# Substitutions in a minibinder against a Bacillus DUF2187 protein

The target is a DUF2187 domain-containing protein from Bacillus, possibly just one domain of it.

Target sequence: MQAKIGETIVFERDGMEITGIVIKKYERSILIEIVTVMGGDFPYDRTVVNHKKYRLCIDKNKWETFYV

Starting 94-residue minibinder: EPEDEVTDQDLRSLFGDVGARIAELPDDLTDLLDEAARNPELRRLARRLRRYVARAKRTGRPVELPSRASDQPYAVTAKPNGLIVIEPADEVEQ

The predicted pose of the binder on its target:
Amino acid sequence: MQAKIGETIVFERDGMEITGIVIKKYERSILIEIVTVMGGDFPYDRTVVNHKKYRLCIDKNKWETFYV
Amino acid sequence: EPEDEVTDQDLRSLFGDVGARIAELPDDLTDLLDEAARNPELRRLARRLRRYVARAKRTGRPVELPSRASDQPYAVTAKPNGLIVIEPADEVEQ
């Protein structure tokens, strides 16, 4: 499964749950603009995530629930 | 070589707009640079970034990328947690 540009994905890194919007698609990975970080500090704007490591976030309520 | 600089256009082509702080795992960056090396427009950039990343990892110190005077200078840092960070040189964390 590969996310498309404009879609929101979620992945875990170092105990953090990170969400972001896909802004570039590469052969083996995506570049995302980071939107939320839960469980730690990840003070960066963008990251590259391998296609095997993220899941498509199809339910906006998941990250809206984190908001509250 | 007269075009061994990393320009604003180069960074925009690979990582989106200029000014972003980008952090990734070394294996993910290597895969991206391998892909970029197969693109004639990005081959020089991929080769240069690979060398600067290797230098940052070897020395443990930030490596400022050669840039045009009118462009945003960037630096590559290999963090102790394993992340490779590419960011504006004036935003490098101590």

The site spans target strands and loops, including Arg13, Lys24, Tyr26 to Ser29, and Phe42 to Val48. Every structure and outcome here is computed, not measured. Substitutions are always in the binder, and each trial modifies the current lead, initially the starting design.

## Asp28Glu + Tyr74His

What happens when Asp28, a helix residue grazing target Arg13, Val48 and Asn50, changes along with noncontacting Tyr74?

Predicted binding is improved, making this the current lead. Glu28 packs against target Val48 and Asn50 and forms a salt bridge with Lys53. Its extra reach probably helps, though His74, still without contacts, could contribute.

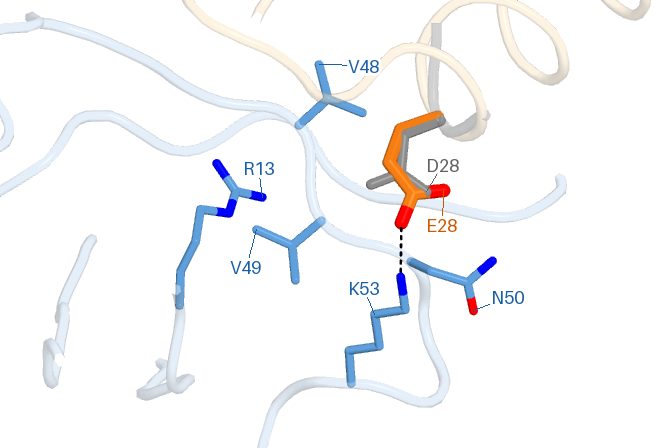
Asp28Glu near target Val48, Asn50 and Lys53, with the old side chain gray, the new one orange and target residues blue. The close-ups each come from a single predicted structure, whose polar contacts are dashed; the text follows the consensus of the predictions, so the two can differ.

## Asp8Ser + Asp90Ser

Do Asp8 in the first helix and Asp90 in a loop matter, given that neither steadily touches the target?

Predicted binding is essentially unchanged, and the current lead stays. The serines make no steady contacts either, suggesting these charges are dispensable.

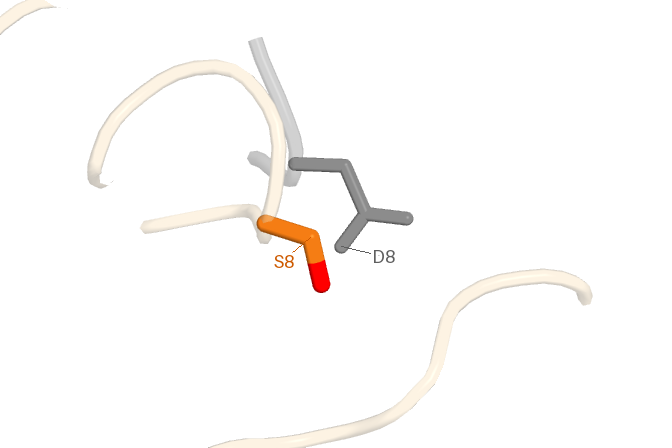
Asp8Ser, with the old binder overlaid on the new pose and no target residue close enough to draw.

## Gly16Met + Leu32Trp

How do larger side chains fare at loop residue Gly16, which brushes target Lys24 and Arg46, and helical Leu32, which rests on target Tyr26?

The variant scores far below the current lead. No reliable binding arrangement emerges; crowding at either position is possible.

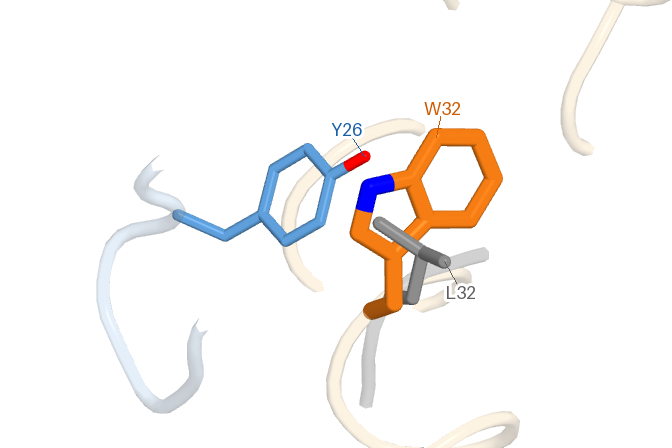
Leu32Trp beside target Tyr26.

## Leu14Trp + Asp17Glu

Leu14 hydrogen-bonds to target Tyr26 through its backbone, and Asp17 forms a salt bridge with target Arg46. What does replacing both do?

Predicted binding is greatly reduced. Trp14 has no steady contact and Glu17 only grazes target Arg46, so this stretch may have shifted.

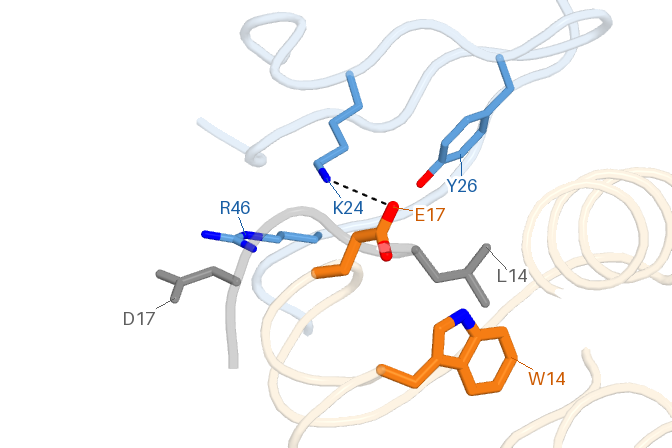
Leu14Trp + Asp17Glu near target Lys24, Tyr26 and Arg46.

## Ala23Val + Leu32Pro

Ala23, in the first strand, touches target Tyr44 and makes backbone hydrogen bonds to Arg46 and Thr47, while Leu32 meets target Tyr26. How do valine and proline compare?

They are predicted to bind much worse. Val23 adds contacts with target Phe42 and Val48, and Pro32 still touches Tyr26. However, binder Glu35 loses target Glu27 while binder Asp31 gains contacts nearby, hinting that proline distorts the helix.

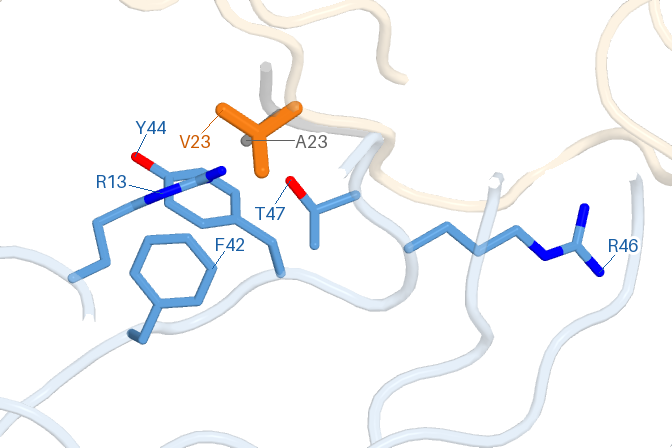
Ala23Val near target Phe42, Tyr44, Arg46 and Thr47.

## Gly16Glu + Glu28Asp

What if Gly16, lightly touching target Lys24 and Arg46, turns acidic while Glu28, against target Val48, Asn50 and Lys53, shortens?

This pair scores far below the current lead. Glu16 packs on target Lys24 and Leu31, forming a salt bridge with the lysine. Asp28 keeps its bridge but loses its packing. That loss, or losing glycine's flexibility, may outweigh the added charge pair.

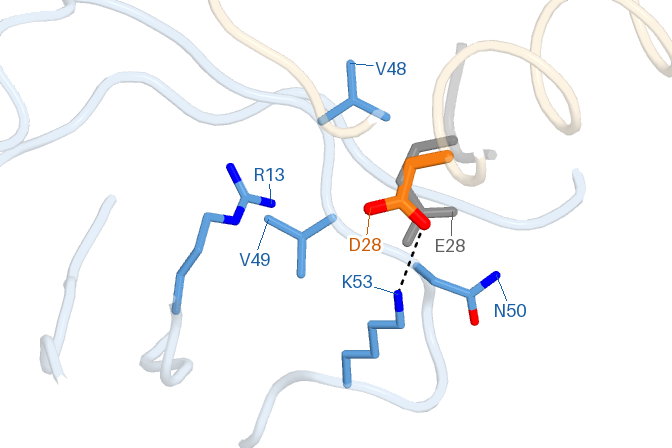
Glu28Asp near target Val48, Asn50 and Lys53.

## Phe15Gly + Leu32Ala

What comes of shrinking Phe15, whose backbone hydrogen-bonds to target Arg46, and Leu32, the partner of target Tyr26?

Predicted binding is sharply reduced. The complex has no dependable pose, perhaps because removing hydrophobic bulk loosens both helices.

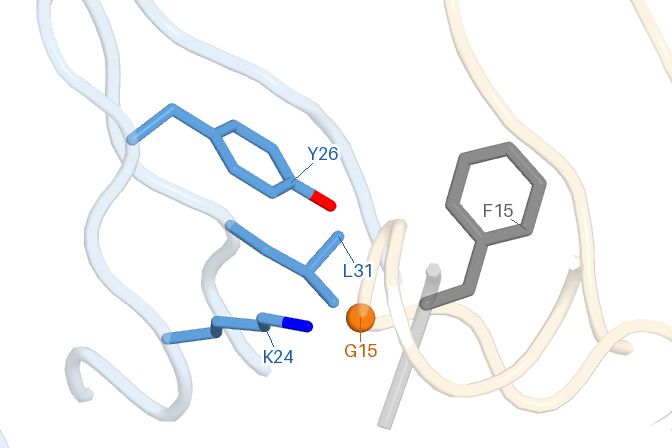
Phe15Gly near target Lys24, Tyr26 and Leu31.

## Arg21Lys + Ile22Val

Arg21 contacts target Pro43 to Arg46, and Ile22 lies against that arginine. How does this strand respond to similar side chains?

Predicted binding stays about the same, so neither is kept. Lys21 loses the hydrogen bond to target Pro43, but backbone pairing and packing persist at these positions and probably matter more.

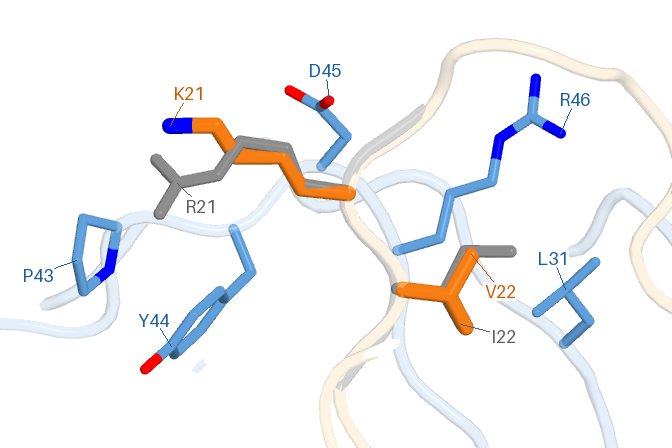
Arg21Lys + Ile22Val beside target Pro43, Tyr44, Asp45 and Arg46.

## Leu25Phe + Leu83Ala

Loop residue Leu25 leans on target Arg13, and strand residue Leu83 on target Phe42 and Tyr44. What if one grows and the other shrinks?

The design is predicted to bind far worse. Its placement is uncertain, leaving no contacts to explain the drop.

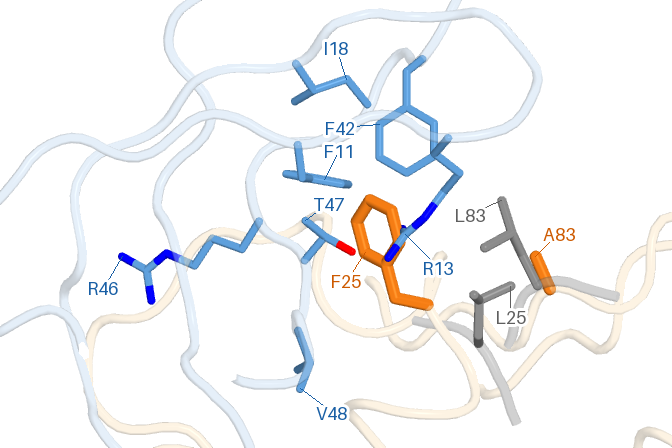
Leu25Phe + Leu83Ala overlaid on the earlier design's pose, near target Arg13, Phe42 and Val48.

## Glu24Ile + Leu83Asp

What about moving a negative charge from strand residue Glu24, against target Val48, to position 83, against target Phe42 and Tyr44?

The result scores above the current lead and replaces it. Ile24 gives target Val48 a hydrophobic partner, and Asp83 forms a salt bridge with target Arg13; either could explain the gain. Binder Ala23 also picks up target Phe42, while Glu28 leaves target Val48.

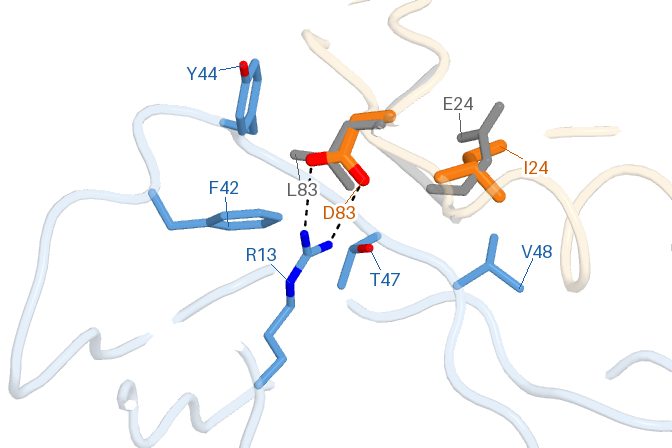
Glu24Ile + Leu83Asp near target Arg13, Phe42, Tyr44 and Val48.

## Leu14Asp + Phe15Met

Leu14 and Phe15 make backbone hydrogen bonds to target Tyr26 and Arg46. Do their side chains matter?

Predicted binding is reduced. Asp14 gains a salt bridge with target Lys24, but both backbone bonds disappear, as does binder Ser13's bond to that lysine. The original side chains may position this helix end.

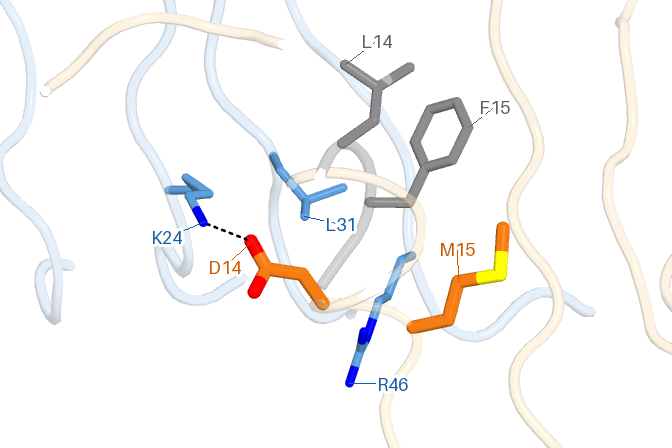
Leu14Asp + Phe15Met near target Lys24, Leu31 and Arg46, with the old binder overlaid on the new pose.

## Glu28His + Val85Phe

How do rings compare with Glu28, which meets target Asn50 and Lys53, and strand residue Val85, which touches target Tyr44?

They score far below the current lead. His28 contacts target Val48 to Asn50 but lacks the salt bridge, a plausible cost. Phe85 retains target Tyr44, though binder Ala23 loses target Phe42.

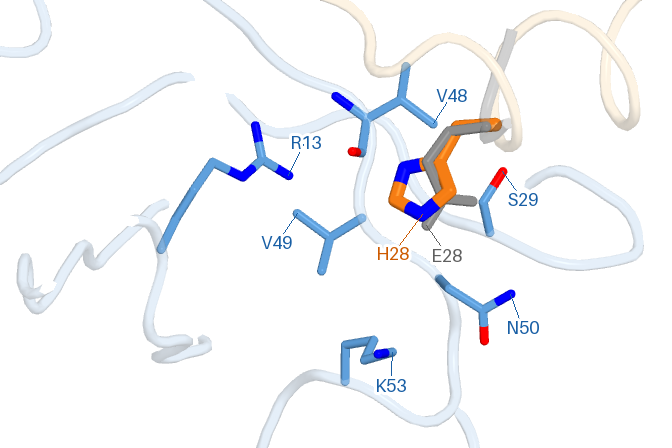
Glu28His near target Val48, Val49, Asn50 and Lys53.

## Glu35Met + Asn81Glu

Helical Glu35 touches target Tyr26 and the like-charged Glu27, hydrogen-bonding to the latter's backbone, while loop residue Asn81 grazes target Arg13. What does changing both do?

Predicted binding is roughly unchanged, and the current lead stands. Met35 keeps the packing, and shedding repulsion may offset the lost hydrogen bond. Glu81 finds no steady partner.

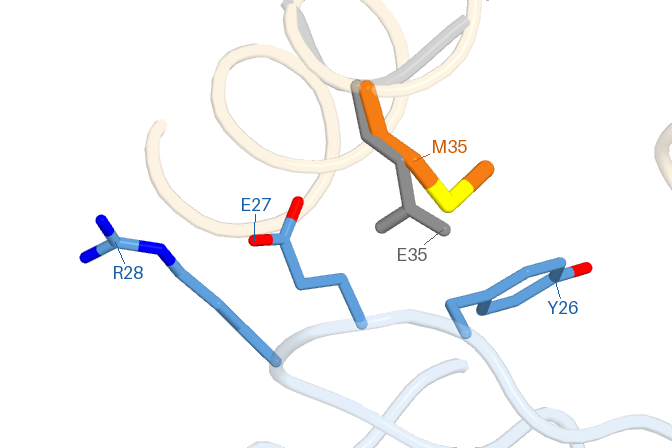
Glu35Met beside target Tyr26, Glu27 and Arg28.

## Ile22Trp + Asp83Phe

What happens when aromatics replace Ile22, against target Arg46, and Asp83, paired with target Arg13?

The variant is predicted to bind worse. Trp22 keeps its partner, and Phe83 packs on target Arg13 and Phe42. Losing the salt bridge, plus the backbone bonds from binder Ser13 and Phe15, may be responsible.

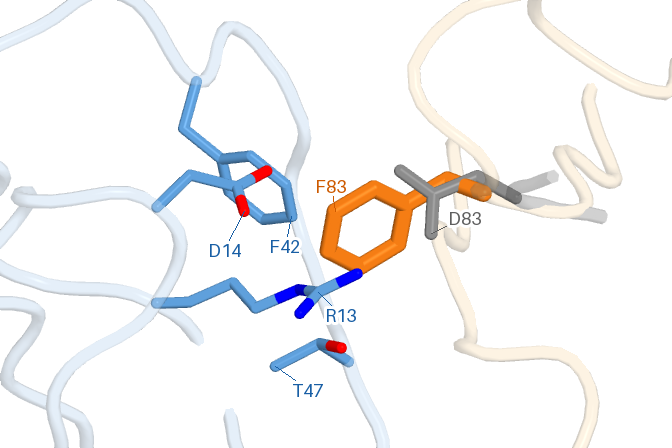
Asp83Phe near target Arg13 and Phe42.

## Asp17Glu + Gly19Pro

Asp17 now only brushes target Arg46, and Gly19 has no steady contact. What does altering their loop do?

Predicted binding is improved, and both substitutions enter the current lead. Glu17's backbone hydrogen-bonds to target Arg46, although binder Ala20 no longer packs there. Pro19, without contacts, may stiffen the loop. The earlier drop with Glu17 could therefore reflect its companion, Trp14.

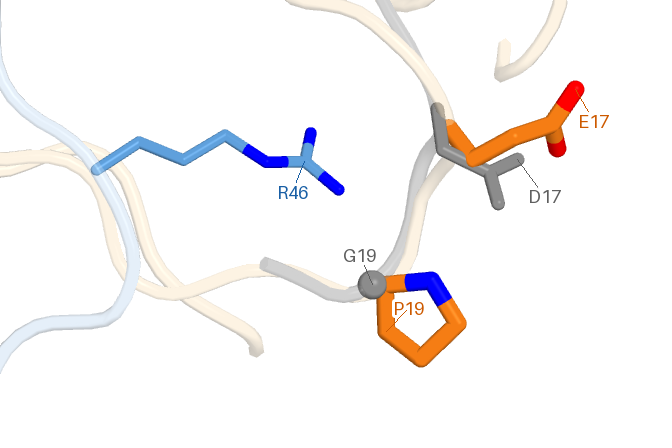
Asp17Glu + Gly19Pro near target Arg46.

## Ile24Arg + Leu25Val

Ile24 packs on target Val48, and Leu25 on target Arg13. How do arginine and valine serve?

They score far below the current lead. Both contacts survive, while binder Ala23 loses target Phe42 and Glu28 gains contacts. These shifts explain little, but a positive charge may suit this hydrophobic spot near target Arg13 poorly.

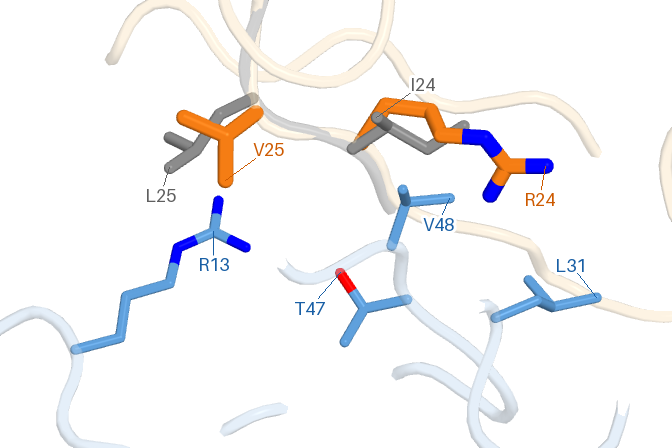
Ile24Arg + Leu25Val near target Arg13 and Val48.

## Ile22Lys + Asp83Glu

What follows when Ile22, against target Arg46, turns positive and Asp83, bridging to target Arg13, lengthens?

Predicted binding is greatly reduced. No trustworthy pose results. Lysine may repel target Arg46, or glutamate may fit badly.

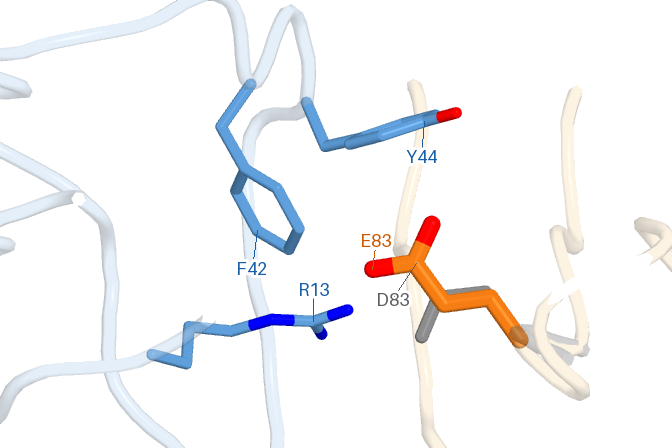
Asp83Glu overlaid on the earlier design's pose, near target Arg13, Phe42 and Tyr44.

## The final design

The best design carries Asp17Glu + Gly19Pro + Glu24Ile + Asp28Glu + Tyr74His + Leu83Asp. It is predicted to bind far better than the start, with a confidently modelled interface.

Final sequence: EPEDEVTDQDLRSLFGEVPARIAILPDELTDLLDEAARNPELRRLARRLRRYVARAKRTGRPVELPSRASDQPHAVTAKPNGDIVIEPADEVEQ

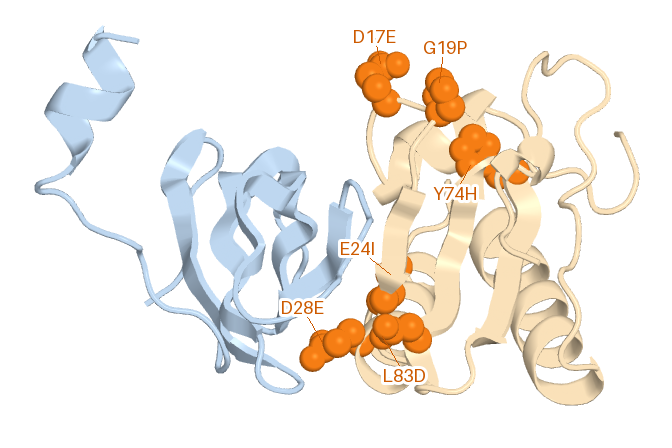
The final complex, with the target pale blue, the binder pale orange and side chains differing from the start as orange spheres.

## What this target wants

The predictions favor a binder strand, residues 21 to 24, running along target Tyr44 to Val48, with arginine or lysine at 21, isoleucine or valine at 22, alanine at 23 and isoleucine at 24. Around it, they favor Glu28 for target Lys53, Asp83 for target Arg13, and hydrophobic Leu25, Leu32 and Val85 against target Arg13, Tyr26 and Tyr44 respectively. Binder Leu14, Phe15, Gly16, Glu17 and Pro19 appear to support backbone bonds to target Lys24, Tyr26 and Arg46.

Substitutions come in pairs, so individual effects remain inferences. Still, the predictions argue against replacing binder residues 14 to 16, 25 or 32, placing positive charges at 22 or 24, or trading the acids at 28 and 83 for rings.